Student: What is the starting design, and how does it sit?

The target, a DUF3617 family protein from Pseudomonadota: MLRSAVLAAGLCLISTAGYCADEKTSGAFVGEGIYSPTTGCKKLKDIESGKATPNIATYPLMLTQEGTRSWEGGCKFESIRETSANTFETKMQCSEGAEEYEETVTFTRLDADRIKVASDGEALVYERCKGLKGTVE

The starting nanobody: QVQLVESGGGLVQPGGSLRLSCAASRSLTFGYESGWYRQAPGKERESVASHGYGGRTNYADSVKGRFTISRDNAKNTVYLQMNSLKPEDTAVYYCTTYNGLFERRSWGQGTQVTVSS

The predicted pose of the binder on its target:
Amino acid sequence: MLRSAVLAAGLCLISTAGYCADEKTSGAFVGEGIYSPTTGCKKLKDIESGKATPNIATYPLMLTQEGTRSWEGGCKFESIRETSANTFETKMQCSEGAEEYEETVTFTRLDADRIKVASDGEALVYERCKGLKGTVE
Amino acid sequence: QVQLVESGGGLVQPGGSLRLSCAASRSLTFGYESGWYRQAPGKERESVASHGYGGRTNYADSVKGRFTISRDNAKNTVYLQMNSLKPEDTAVYYCTTYNGLFERRSWGQGTQVTVSS
């Protein structure tokens, strides 16, 4: 099994047959907190404070060190490769209901509070949601 | 952006069936809600059916029990099975997706469904 992460070029866990195993599942490059688009951060704050009821159809995506999370699913980092300074190409293992699949998503740290998320020629800046306790799920 | 191409429309008699297909240029499972809208002449576009996160489905009251939305992830395709069709189902049917990752809605070009004797 080959995984493309920052460590993939030279790191191997060798047991007996020369296989490489990459157990990295943490997105340390994300840092602390919950990231979402600006509209997502507002929706999450309104839901957490009781100003709004969750709308399952438009529930915001959340990005953390664990990966992405949606209403009834999410993605975890399968491999992470830093392709240039602060830019990380990732393969993510996703589940949504009974469905399982992989996605390729590129993340670029713009500054302490902003990460650009890109896939398939589209991109959007995610912001760290300030004032969010993290009780919304 | 995801591109959506509908097919399967046509002319059918009342009580008949049609299956609409919506082929997407990419996977519709991560962060996507998929759905079908329709627009009859002189009327506003209305939601018909949706397939959201975790397989949740919703239907307009006028089609419940007659229409079924489904998704084939291996083919990146969303379907609308339409049974017991009525003249009032006559409309252009549009496939739509909402990409939660980028907060973006996309629309197909539409396919005509005509229910007439």

Tutor: Nothing here is measured; all structures and outcomes are computed. Numbering runs sequentially along each chain. In the binder's CDR1, Arg26 forms salt bridges with target Glu103 and Asp120, while Phe30 rests against target Leu61, Cys75 and Cys94. CDR2 touches target Ile56 and Glu96. In CDR3, Leu101 makes a backbone hydrogen bond to target Tyr126, and Phe102 lies across target Val117, Ala118, Ser119, Glu122 and Ala123.

Student: In the first trial, do Ser27 to Lys, Phe30 to Glu and Gly54 to Pro weaken binding?

Tutor: Yes, predicted binding is far weaker, with no reliable pose. Glutamate puts charge where Phe30 had largely nonpolar neighbours, and proline restricts the backbone; either could hurt.

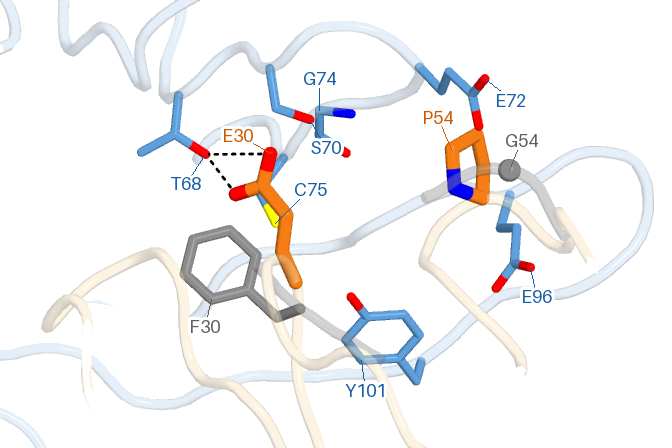
Phe30 to Glu and Gly54 to Pro near target Cys75 and Glu96, with old side chains gray, new ones orange and target residues blue. The close-ups each come from a single predicted structure, whose polar contacts are dashed; the description keeps to bonds found in a majority of the models.

Student: Do Arg26 to Tyr, Tyr53 to Pro and Arg56 to Ala make it stickier?

Tutor: No, less sticky, by prediction. Tyr26 cannot keep arginine's two salt bridges. Pro53 trades target Glu96 for Ile56, which Ala56 no longer reaches.

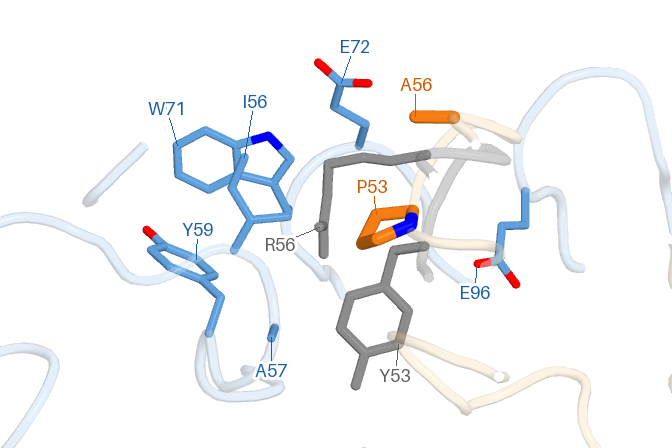
Tyr53 to Pro and Arg56 to Ala near target Ile56 and Glu96.

Student: Would Thr29 to Leu, Leu101 to Met and Arg104 to Thr be preferred over the running best?

Tutor: Yes, this variant is predicted to bind better, and all three swaps carry forward. Leu29 keeps its contacts with target Tyr101 and also reaches Glu99, so extra nonpolar bulk may help. Met101 retains the backbone bond to target Tyr126. Thr104 replaces a salt bridge to target Glu122 with a hydrogen bond, and binder Tyr32 bonds there too. No swap can take sole credit.

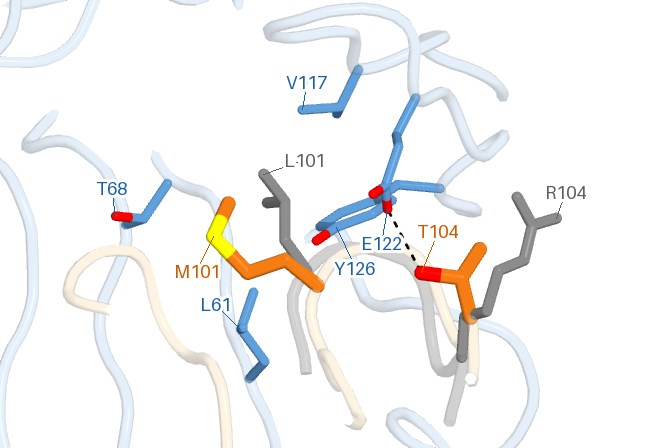
Leu101 to Met and Arg104 to Thr near target Leu61, Glu122 and Tyr126.

Student: Can I order Phe30 to Leu, Tyr53 to Ser and Arg56 to Ser without losing binding?

Tutor: No, binding is expected to drop. Leu30 loses the ring's contacts with target Glu103 and Val105. The serines hydrogen-bond to target Glu96 and Glu72, apparently too little to replace Tyr53's packing and Arg56's salt bridge to Glu72.

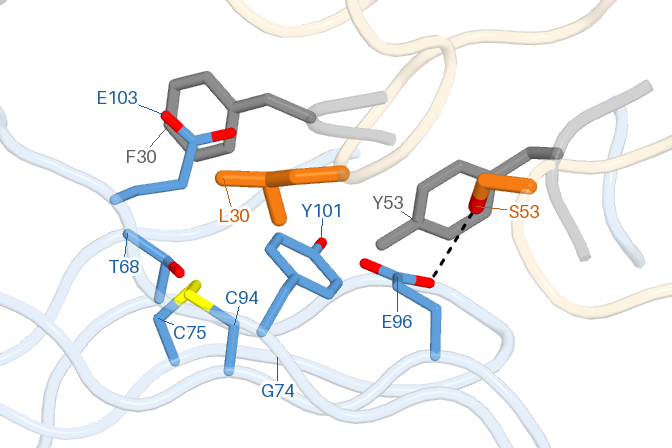
Phe30 to Leu and Tyr53 to Ser near target Cys75, Glu96 and Tyr101.

Student: With Leu28 to Pro, Leu29 to Asp and Phe102 to Met, should we expect improvement?

Tutor: No, expect a steep decline. Asp29 gives up leucine's hold on target Tyr101 and sits near target Glu103, where like charges probably repel. Pro28 only grazes the surface, while Met102 keeps phenylalanine's partners.

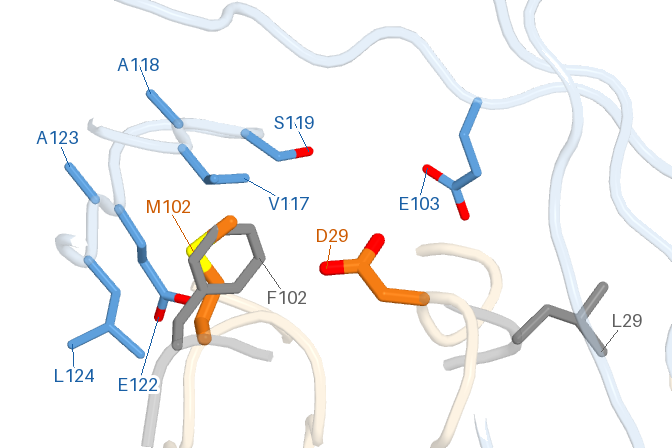
Phe102 to Met and Leu29 to Asp near target Val117 and Glu103.

Student: Do Leu29 to Arg, Tyr53 to Val, Gly54 to Ala and Arg56 to Tyr make a weaker binder?

Tutor: Yes, weaker in the prediction. Arg29 still touches target Tyr101 but loses the backbone bond. Target Glu72 loses Tyr53's contact, Gly54's backbone bond and Arg56's salt bridge, and new packing from Ala54 and Tyr56 seems not to compensate.

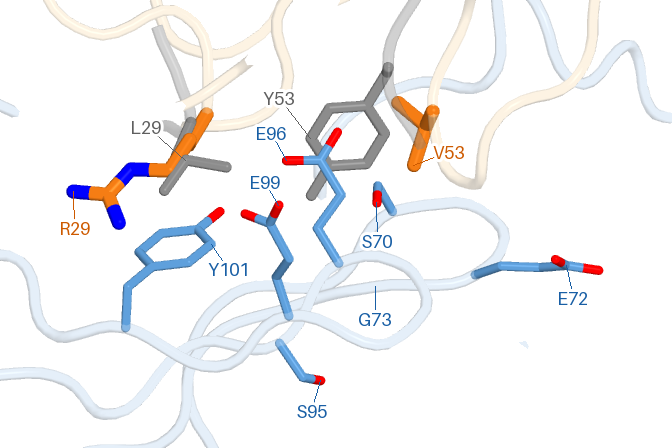
Tyr53 to Val and Leu29 to Arg near target Glu96 and Tyr101.

Student: Is it stickier with Arg26 to Met, Leu29 to Ile, Gly54 to His and Phe102 to Tyr?

Tutor: No, it is modelled as much less sticky and finds no dependable pose. Methionine cannot form Arg26's salt bridges, and histidine may crowd the spot where Gly54 bonded to target Glu72.

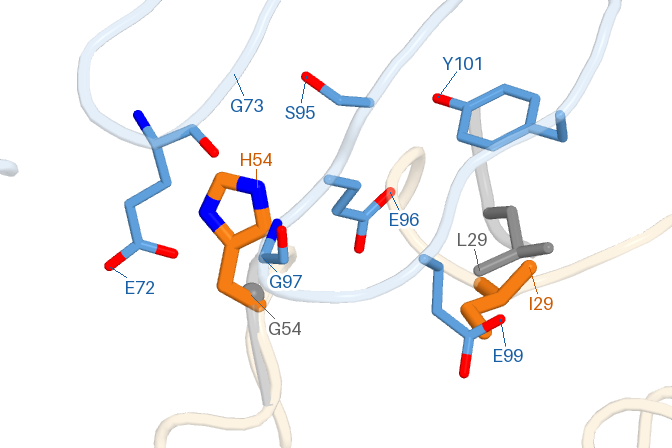
Gly54 to His and Leu29 to Ile, laid onto the earlier pose near target Glu72 and Tyr101.

Student: Would Leu29 to Pro, Tyr32 to Thr and Thr104 to Asn beat the running best?

Tutor: No, the running best is predicted to bind far better, and the variant's placement is uncertain. Proline lacks a backbone NH, which may break Leu29's bond to target Tyr101. The other swaps alter two hydrogen-bond partners of target Glu122.

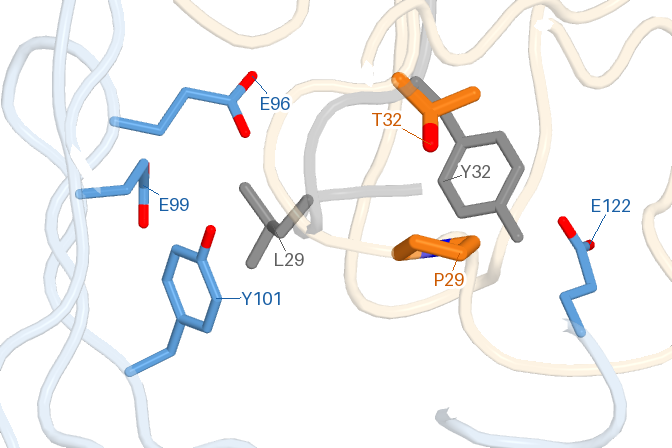
Leu29 to Pro and Tyr32 to Thr, laid onto the earlier pose near target Tyr101 and Glu122.

Student: Can I safely order Phe30 to Ile, Tyr53 to Gln and Gly100 to Tyr?

Tutor: No, predicted binding falls sharply. Ile30 leaves target Cys75, Glu103 and Val105 for Gly73, Gly74 and Cys94. Gln53 loses tyrosine's packing on target Glu72 and Glu96, and Tyr100 adds bulk with hardly any contact.

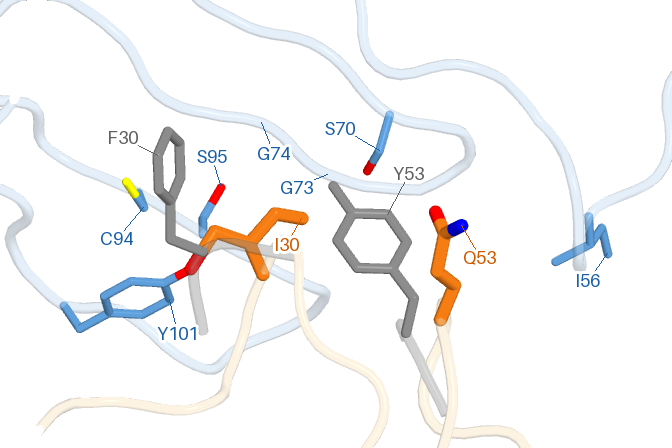
Phe30 to Ile and Tyr53 to Gln near target Cys94 and Tyr101, with the old binder laid onto the new pose.

Student: Should Gly31 to Thr, Gly54 to Arg, Gly100 to Asp and Phe102 to Tyr improve it?

Tutor: No, expect a large decline, with no convincing pose. Replacing three glycines may constrain the loops, and Asp100 would bring charge near the nonpolar target Pro37 and Leu61.

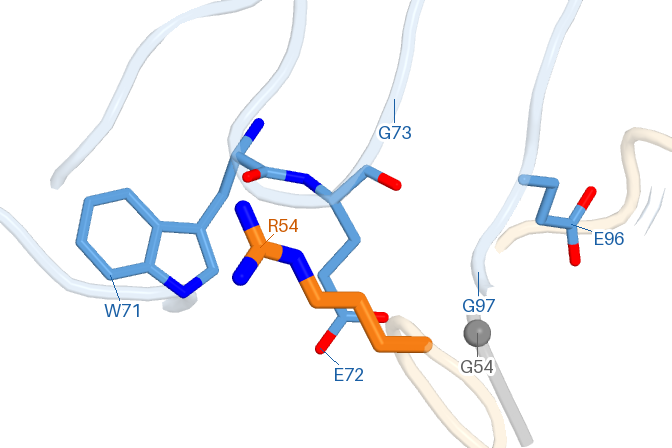
Gly54 to Arg, laid onto the earlier pose near target Glu72 and Glu96.

Student: Do Phe30 to Gly, Tyr32 to Phe, Tyr53 to Arg and Asn99 to Asp weaken it?

Tutor: Yes, greatly, the prediction says, and no pose is trustworthy. Gly30 sheds the ring's packing, Phe32 lacks the hydroxyl for bonding to target Glu122, and Asp99 adds negative charge against an acidic target. The cause cannot be singled out.

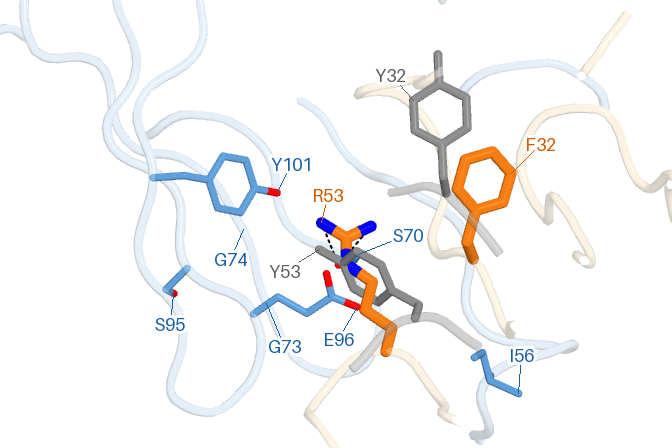
Tyr53 to Arg and Tyr32 to Phe near target Ile56, Glu96 and Tyr101.

Student: Do Phe30 to Gly, Gly52 to Tyr, Tyr53 to Arg and Gly100 to Leu make it stickier?

Tutor: Yes, it is predicted to be stickier, and all four carry forward. The pose shifts. Gly30 has almost no contact, but Arg53 forms a salt bridge with target Glu96 and hydrogen-bonds to target Tyr101. Where glycines offered little, Tyr52 covers target Ile56 and Ala57, and Leu100 meets target Leu61. Binder Tyr32 switches to bonding with target Ile56's backbone, and Gly54 now bonds to target Glu99. Gly30 and Arg53 also appeared in the previous trial, so their value seems to depend on the accompanying swaps.

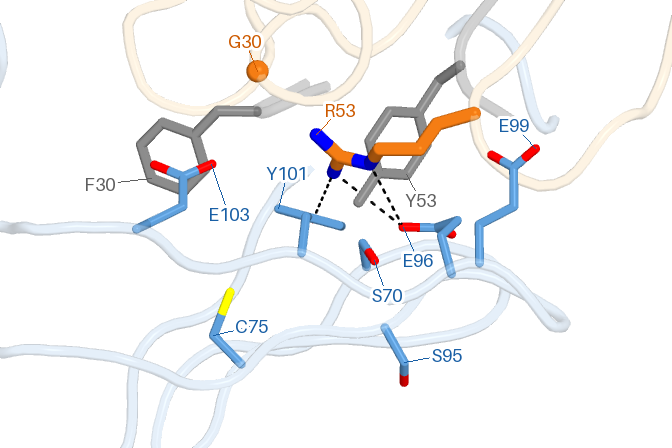
Tyr53 to Arg and Phe30 to Gly near target Cys75, Glu96 and Tyr101.

Student: Would Gly54 to Asp, Leu100 to Met and Phe102 to Tyr be preferred?

Tutor: No, the running best is predicted to bind better. Met100 and Tyr102 keep their predecessors' partners, and Tyr102 adds a bond to target Ser119's backbone. But Asp54 loses the backbone bond to target Glu99, perhaps through repulsion, and the hydrogen bonds from binder Tyr32 and Arg53 disappear.

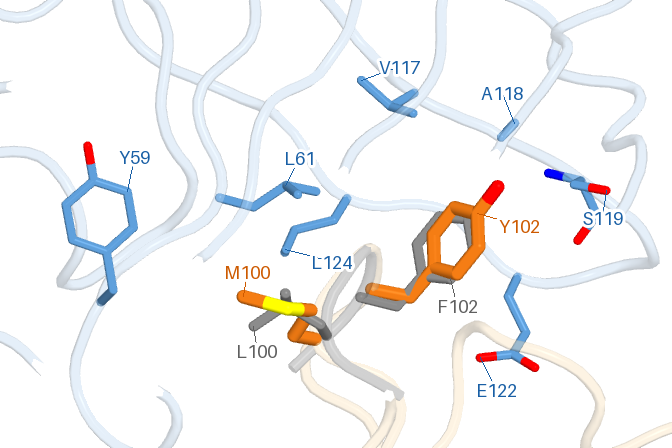
Phe102 to Tyr and Leu100 to Met near target Leu61, Val117 and Ser119.

Student: Can I order Tyr32 to Ser, Tyr52 to Lys, Leu100 to Phe and Phe102 to Asp without worry?

Tutor: No, binding is expected to drop steeply, with no credible pose. Both rings on target Ile56 go, and Asp102 would put negative charge beside target Val117 and Glu122, probably a poor match for either.

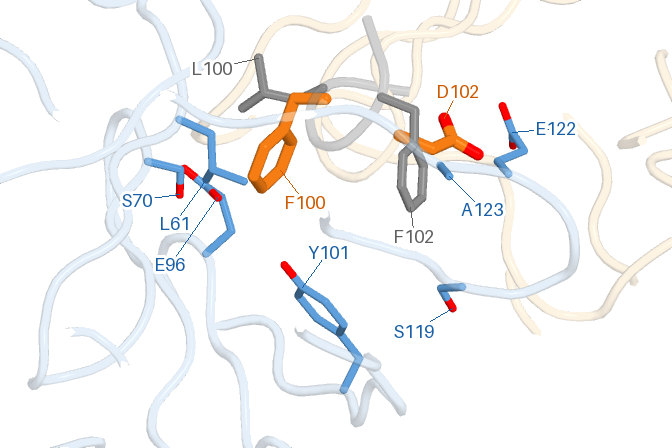
Phe102 to Asp and Leu100 to Phe, laid onto the earlier pose near target Glu122 and Leu61.

Student: Should we expect improvement from Leu29 to Ala, Tyr32 to Gln, Arg53 to Tyr and Leu100 to Phe?

Tutor: No, expect a decline. Ala29 loses target Tyr101, and Gln32 loses target Ile56. Tyr53 still touches target Glu96 but cannot form a salt bridge, while Phe100 only brushes target Leu61.

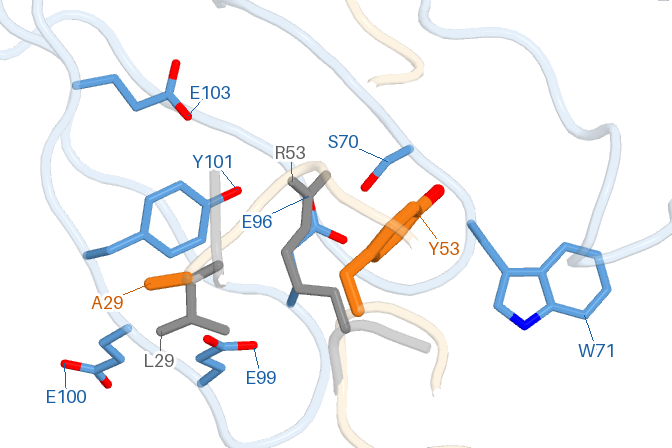
Arg53 to Tyr and Leu29 to Ala near target Glu96, Glu99 and Tyr101.

Student: Which design is best overall?

Tutor: The one from the twelfth trial, which includes the third trial's swaps. Its predicted binding is far better than the start's, and its modelled interface is confident.

Its sequence: QVQLVESGGGLVQPGGSLRLSCAASRSLLGGYESGWYRQAPGKERESVASHYRGGRTNYADSVKGRFTISRDNAKNTVYLQMNSLKPEDTAVYYCTTYNLMFETRSWGQGTQVTVSS

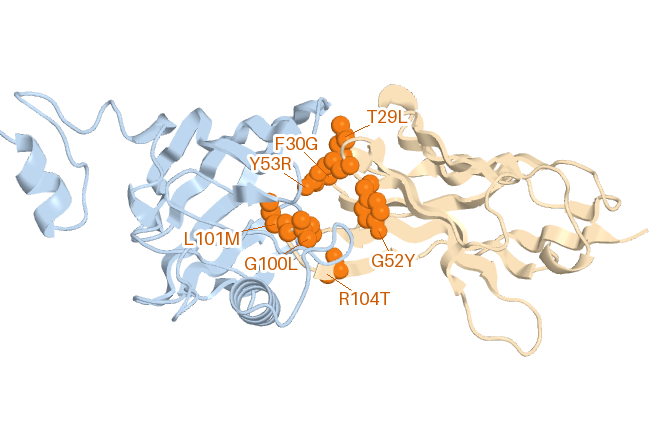
The final complex, target pale blue and binder pale orange, with side chains that differ from the start as orange spheres.

Student: So what does this target want?

Tutor: The predictions favor nonpolar cover combined with well-placed positive charge. Binder Leu29 lies on target Tyr101, Tyr32 and Tyr52 on target Ile56, Leu100 and Met101 on target Leu61, and Phe102 on the stretch from target Val117 to Ala123. Binder Arg26, Arg53 and framework Arg71 pair with target Asp120, Glu96 and Glu99 respectively, while Thr104 hydrogen-bonds to target Glu122.

They also favor keeping binder Gly54, whereas Phe30 is dispensable in the shifted pose. Avoid new acidic residues, prolines in CDR1 or CDR2, and aromatic rings at binder position 100: every variant with these fares worse in the predictions. Because swaps always come in groups, these preferences remain inferences.